How does a binder grip a greasy patch ringed with charges? That is the problem posed by this site on the toxin HicA from Cyanobacteriota, where leucines and isoleucines lie among acidic side chains, lysines and a histidine. Covering the former takes a close fit, while the latter need polar partners or access to water.

The target sequence: MSNFPSVKAKDFIKVLEKLSFYLDRQKGSHAIYKDSHGKRVVVPIHSGKDLKQGTLMGMIQDIGIDKETFFELLGK

The starting binder, a nanobody: EVQLLESGGGEVQPGGSLRLSCAASGFTGSVYVMSWYRQAPGKQREWVSVITDGGVTLYAESVKGRFTISRDNAKNTLYLQMSSLRAEDTAVYYCTSPGYAAGGGSGYGRYWGQGTLVTVKP

Folding the sequences together gives this model.
């Protein structure tokens, strides 16, 4: 049984903003977010579509956090 | 092997203060986030606070203004300064961090300390 809530790009971006990432630039369907320490996360922007679970988990790990931390910060 | 070793728990009167510490070792590379959780008797474990290696901090609403998380990146040590303690703060407090273990072929994982008990007398 999965307890994995759906996450859209805008939900992921809210967590990035809580971690003080900012939008650096957007290239087509991809937004590049950076923090002040040089971490970079590429967010696929597909309005209204949920991020696939594998893509989401990879993005979470690229920040340097885990699933538990991510969902605590998201508030779901 | 990763180790997270909490200390600083004890008994305190309401309104009192305690400072918890957690020494982390055994991770490969930088530890981006370190967190405190707590578990009161008969309750689910709950998130308390998180700090990034860049100093970004976030707190559960129940502890904002009373607890301060900090870290010493050079020592890989996490702290929680608790003040204005209340009976509902009584819990085992856990240090936790996700990361990669040194010397391993293991992937990314979350590691927990054994916990330190904080008792606020009623």
């Amino acid at each position: 049984m999965s307890n994995f809530p759906s996450v859209k790009a805008k939900d992921f971006i809210k967590v990035l903003e809580k971690l003080s990432f900012y939008l650096d630039r957007q290239k087509g369907s991809h937004a590049i977010y950076k923090d002040s320490h040089g971490k970079r996360v590429v967010v696929p922007i597909h309005s209204g579509k949920d991020l696939k679970q594998g893509t989401l988990m990879g993005m979470i790990q690229d920040i340097g956090i885990d699933k538990e931390t991510f969902f605590e910060l998201l508030g779901k | 092997e990763v180790q997270l070793l909490e200390s600083g728990g004890g008994e305190v009167q309401p309104g009192g203060s305690l400072r918890l510490s957690c020494a982390a070792s055994g991770f490969t590379g930088s530890v981006y986030v370190m967190s405190w959780y707590r578990q009161a008797p008969g309750k689910q474990r709950e998130w308390v606070s998180v700090i990034t290696d860049g100093g970004v901090t976030l707190y559960a609403e129940s502890v904002k203004g009373r607890f301060t998380i900090s870290r010493d990146n050079a020592k890989n040590t996490l702290y929680l300064q608790m003040s204005s303690l209340r009976a509902e703060d009584t819990a085992v407090y856990y240090c936790t961090s996700p990361g990669y273990a040194a010397g391993g072929g293991s992937g990314y994982g979350r590691y927990w300390g054994q916990g330190t008990l904080v008792t606020v007398k009623p």

Nothing here is measured in a laboratory; structures and outcomes alike are computed predictions. Numbering runs sequentially along each chain, without an antibody scheme.

At the start, binder residues Tyr32, Val33 and Pro98 gather around target Ile65. The binder's Val56 and Leu58 cover target Leu19 and Leu73 respectively, and its Arg110 pairs with target Asp66 and Glu68. Each variant makes replacements in the incumbent, the best binder so far, and is compared with it.

Q: Is Asp53Glu, in CDR2, likely to improve, impair or maintain binding?

A: It is predicted to improve binding, and the variant becomes the incumbent. Aspartate has no consistent partner, whereas glutamate hydrogen-bonds to target His37, probably because its extra methylene supplies the reach. The binder also shifts, gaining hydrogen bonds from Ser30 to target His37 and from Tyr32 to target Asp35, while its Val56 leaves target Leu19.

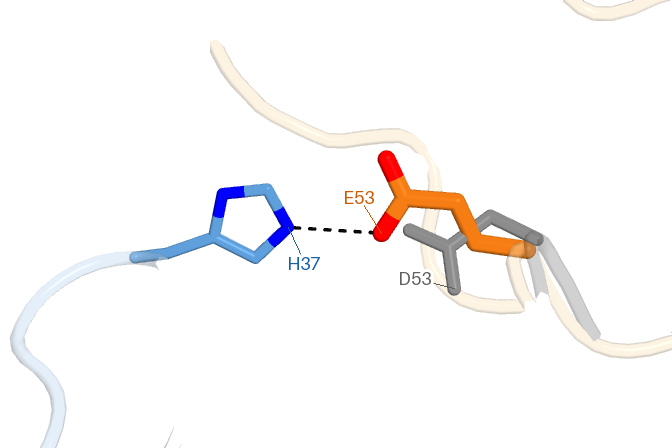
Asp53Glu beside target His37, with the old binder laid onto the new pose, the old side chain gray, the new one orange and target residues blue. Dashes in these pictures mark polar contacts in a single prediction; the description keeps to bonds found in a majority of the models.

Q: Would Arg110His, in CDR3, outcompete the incumbent for the target?

A: No, it is expected to lose badly. Arginine forms a salt bridge with target Asp66 and a hydrogen bond with target Thr69; with histidine, the binder cannot be placed reliably. Shorter and mostly neutral, histidine seems a poor partner for this acidic edge.

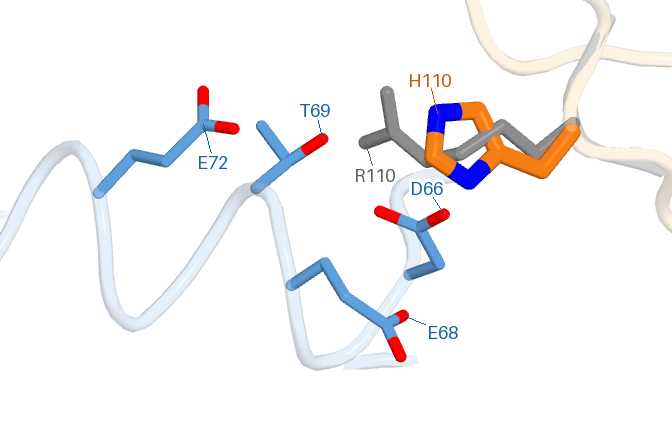
Arg110His laid onto the earlier pose, near target Asp66, Glu68, Thr69 and Glu72.

Q: Which way does affinity move with Pro98Asn, in CDR3?

A: Downward, in the prediction. Proline rests against target Asp66, while asparagine instead hydrogen-bonds to target Thr69, and binder Tyr108 loses its bond to the backbone of target Asp66. The new polar contact may not repay the cost of shedding water.

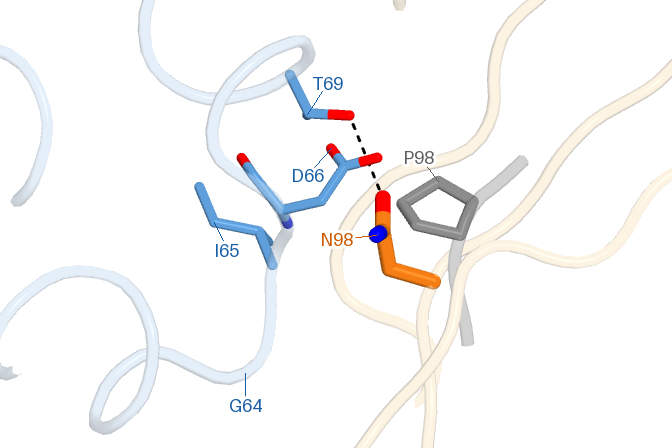
Pro98Asn with target Gly64, Ile65, Asp66 and Thr69.

Q: Does Arg110Leu strengthen binding?

A: No, modelled binding gets much weaker, and no dependable pose emerges. Leucine's side chain can reproduce neither the salt bridge to target Asp66 nor the hydrogen bond to target Thr69, which plausibly explains the loss.

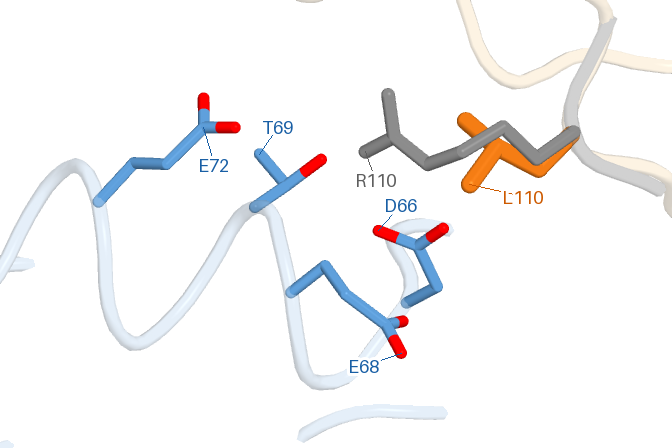
Arg110Leu laid onto the earlier pose, near target Asp66, Glu68, Thr69 and Glu72.

Q: Should Val33Tyr/Leu58Val, in CDR1 and CDR2, improve, impair or maintain binding?

A: The pair is predicted to impair it. Binder position 33 trades target Thr69 for Ile65, while position 58 keeps target Leu73 and adds Glu72. The binder moves, breaking the bond from its Ser30 to target His37. The bulky tyrosine may force that move, but this variant cannot separate the replacements.

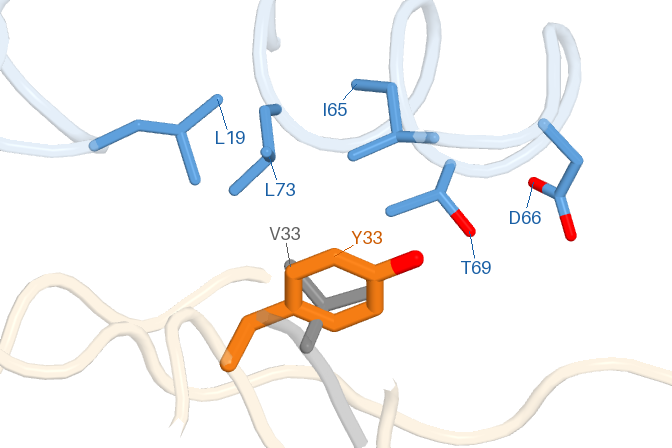
Val33Tyr among target Leu19, Ile65, Asp66, Thr69 and Leu73.

Q: Would Ser30Trp/Val50Trp/Val56Arg, spanning CDR1 and CDR2, outcompete the incumbent?

A: No, it is expected to lose. The larger side chains keep their respective target partners, His37, Leu73 and Lys18. Binder Trp50 also reaches target Glu72, which framework Trp47 stops packing against. Crowding could be responsible, as could placing arginine beside a lysine.

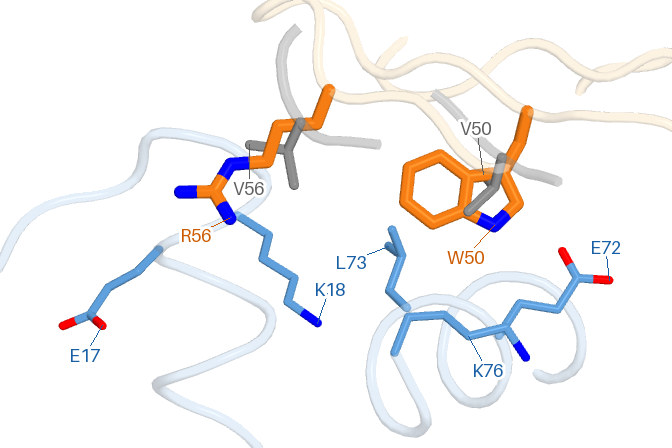
Val50Trp/Val56Arg with target Glu17, Lys18, Glu72, Leu73 and Lys76.

Q: Where does affinity go with Val56Asp?

A: Computed affinity falls. Both side chains lie against target Lys18, yet aspartate forms no salt bridge with it. The unchanged contacts leave the result unexplained, though valine may better suit lysine's hydrocarbon stem.

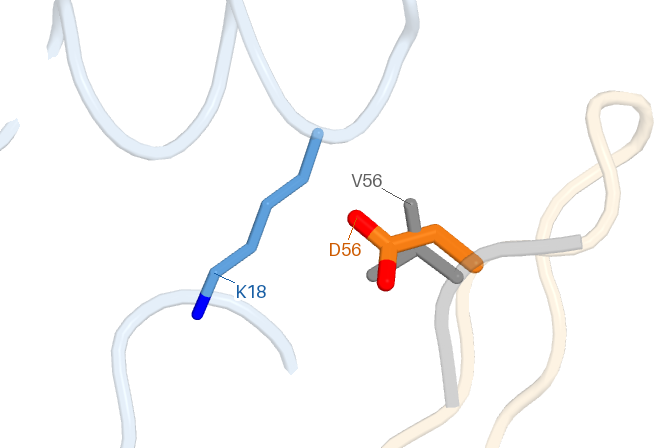
Val56Asp beside target Lys18.

Q: Does Gly54Asn/Leu58Phe/Pro98Val, across CDR2 and CDR3, strengthen binding?

A: No, predicted binding is far weaker. In the incumbent, Gly54 grazes target Ser20, Leu58 meets target Leu73 and Pro98 meets target Asp66. The variant has no trustworthy pose, so no new contacts can be read and no single replacement blamed.

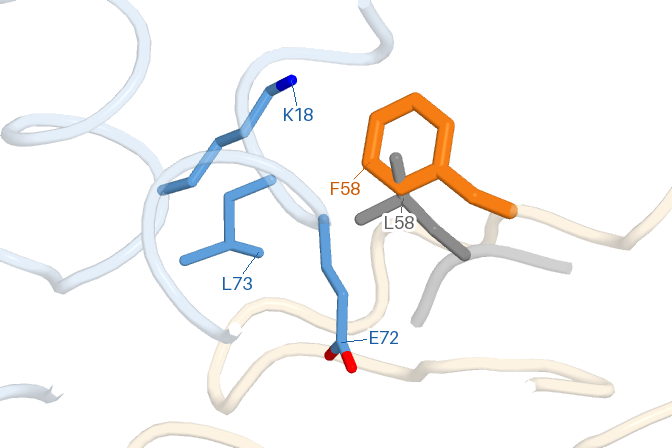
Leu58Phe with target Lys18, Glu72 and Leu73.

Q: Is Ser30Tyr/Pro98Ile likely to improve, impair or maintain binding?

A: It is predicted to improve binding greatly, and both replacements join Glu53 in the incumbent. Tyr30 gives up serine's hydrogen bond to target His37 but lies against both that residue and target Lys39. Ile98 meets target Ile65 where proline met Asp66, matching one hydrophobic side chain with another. Binder Tyr32 gains target Leu19 and loses its bond to target Asp35. Better nonpolar packing is a reasonable explanation, with the credit belonging to the pair.

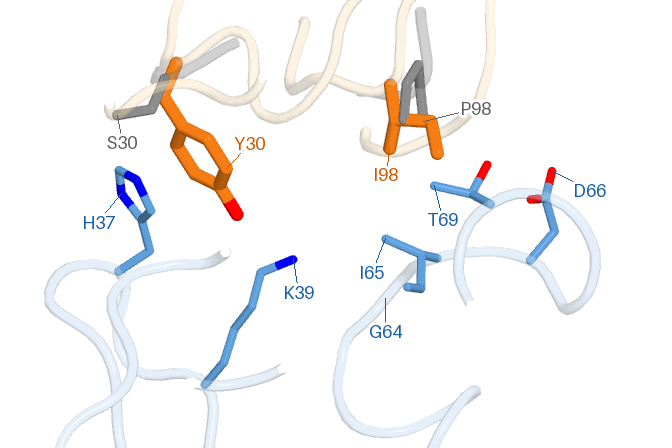
Ser30Tyr/Pro98Ile near target His37, Lys39, Ile65 and Asp66, with the old binder laid onto the new pose.

Q: Would Ile98Phe/Arg110Asn outcompete this incumbent?

A: No, it is expected to lose by a wide margin, and its placement on the target is uncertain. A rigid ring may fit poorly where isoleucine meets target Ile65, and asparagine lacks arginine's charge for target Asp66. Either or both could matter.

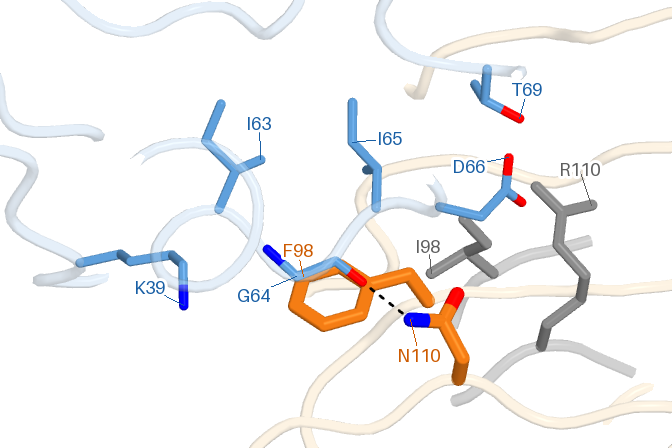
Ile98Phe/Arg110Asn near target Lys39, Ile65, Asp66 and Thr69.

Q: Which way does affinity move with Arg110Lys?

A: Predicted affinity stays about level, so the incumbent keeps arginine. Lysine preserves the salt bridge to target Asp66 and the hydrogen bond to target Thr69, and adds a bridge to target Glu68 without evident benefit. This suggests that the position needs a positive charge on a long, flexible arm.

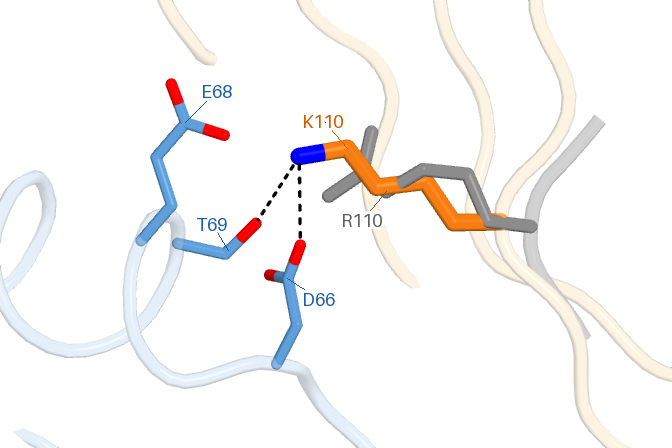
Arg110Lys with target Asp66, Glu68 and Thr69.

Q: Does Leu58Val alone strengthen binding?

A: Yes, modelled binding strengthens, and Val58 is carried forward. Both side chains touch target Leu73, so the contacts offer no clear reason; perhaps the smaller one settles more easily. The result casts suspicion on Val33Tyr in the earlier pairing, although the incumbent has changed since then.

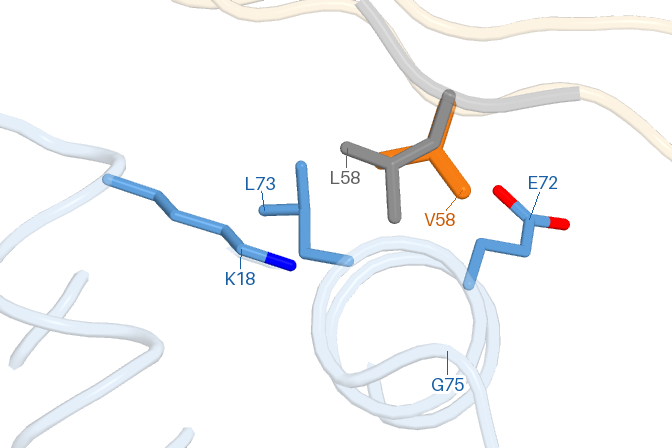
Leu58Val near target Lys18, Glu72, Leu73 and Gly75.

Q: Should Ile98Val improve, impair or maintain binding?

A: It is predicted to impair binding severely. Valine still touches target Ile65 and adds Asp66, but binder Tyr32 loses target Leu19 and Ile65, and binder Tyr108 loses a hydrogen bond to target Lys39. Isoleucine's one extra carbon appears to support the packing of its neighbours.

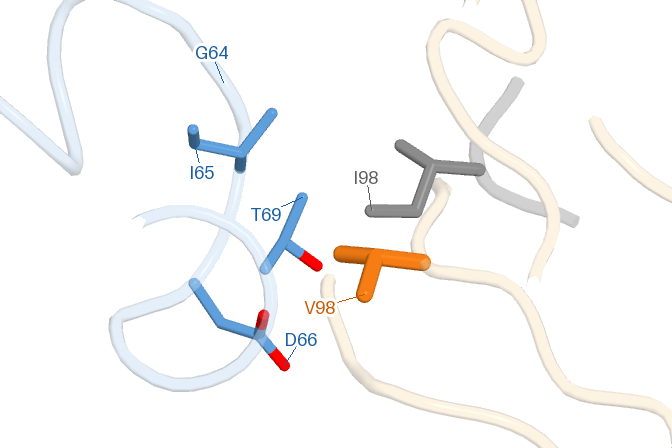
Ile98Val with target Gly64, Ile65, Asp66 and Thr69.

Q: Would Arg110His, made in the present incumbent, outcompete it?

A: No, it is expected to lose. This time a pose is obtained, with histidine hydrogen-bonding to target Asp66, but the salt bridge and the bond to target Thr69 are gone. The rest of the interface may now hold the binder in place without making up for the missing charge.

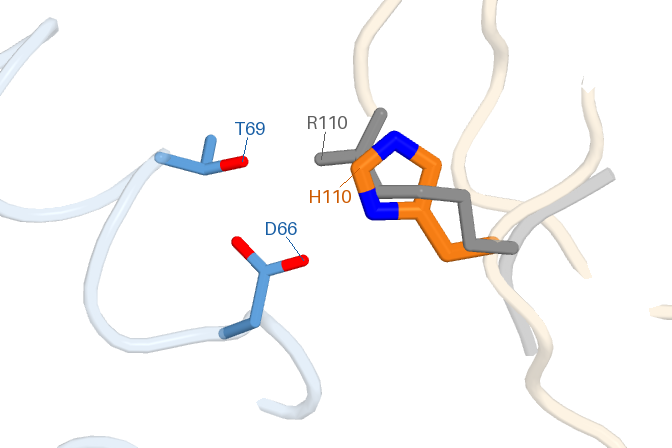
Arg110His beside target Asp66 and Thr69.

Q: Where does affinity go with Val33Ile/Gly54Ser/Thr57Ala, in CDR1 and CDR2?

A: Upward, by the prediction, and all three enter the incumbent. Valine only brushes target Leu19 and Thr69, whereas Ile33 sits against that threonine. Ser54 hydrogen-bonds to target Ser20, where glycine has no lasting contact. Binder position 57 has no steady partner before or after. The added packing and hydrogen bond are plausible causes, though no replacement is tested alone.

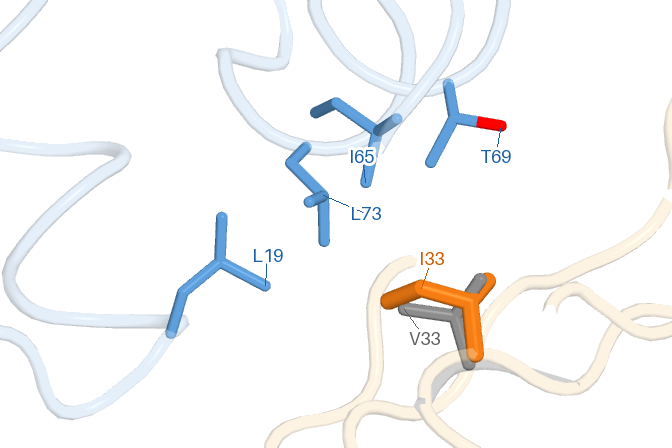
Val33Ile among target Leu19, Ile65, Thr69 and Leu73.

Q: Does Ile98Leu strengthen binding?

A: No, computed binding weakens, and Ile98 stays. Both isomers contact target Ile65, so the contacts do not explain the difference. Taken with the valine result, it suggests that isoleucine's length and its branching near the backbone both matter.

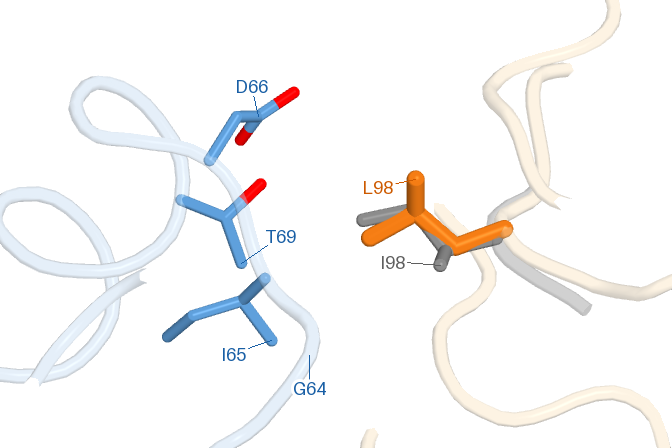
Ile98Leu with target Gly64, Ile65, Asp66 and Thr69.

The best design overall carries Ser30Tyr/Val33Ile/Asp53Glu/Gly54Ser/Thr57Ala/Leu58Val/Pro98Ile. It is predicted to bind far better than the start, with a confidently modelled interface.

Its sequence: EVQLLESGGGEVQPGGSLRLSCAASGFTGYVYIMSWYRQAPGKQREWVSVITESGVAVYAESVKGRFTISRDNAKNTLYLQMSSLRAEDTAVYYCTSIGYAAGGGSGYGRYWGQGTLVTVKP

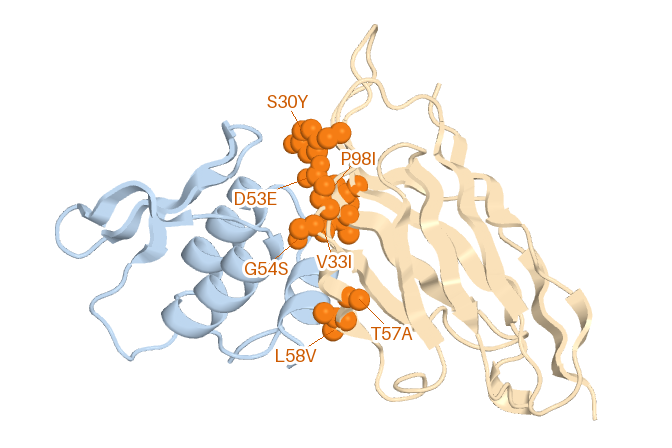
The final complex, with the target pale blue, the binder pale orange and side chains that differ from the start as orange spheres.

The predictions favor a binder that fits the hydrophobic patch closely: Ile98 and Tyr32 on target Ile65, Tyr32 and Thr52 on target Leu19, compact valines at 50 and 58 on target Leu73, and Ile33 against nearby target Thr69. Around the rim, they favor a long, positive side chain at binder position 110, arginine or lysine, for target Asp66 and Thr69, and glutamate at 53 to reach target His37. The best design also sets Tyr30 against target His37 and Lys39, Ser54 against target Ser20, and framework Tyr37 and Trp47 against target Glu72.

In the binder, the predictions disfavor removing the charge at 110, putting aspartate at 56, or exchanging Ile98 even for valine or leucine. Large aromatic replacements at 33, 50 and 58 also look unpromising, though that evidence comes only from combined variants.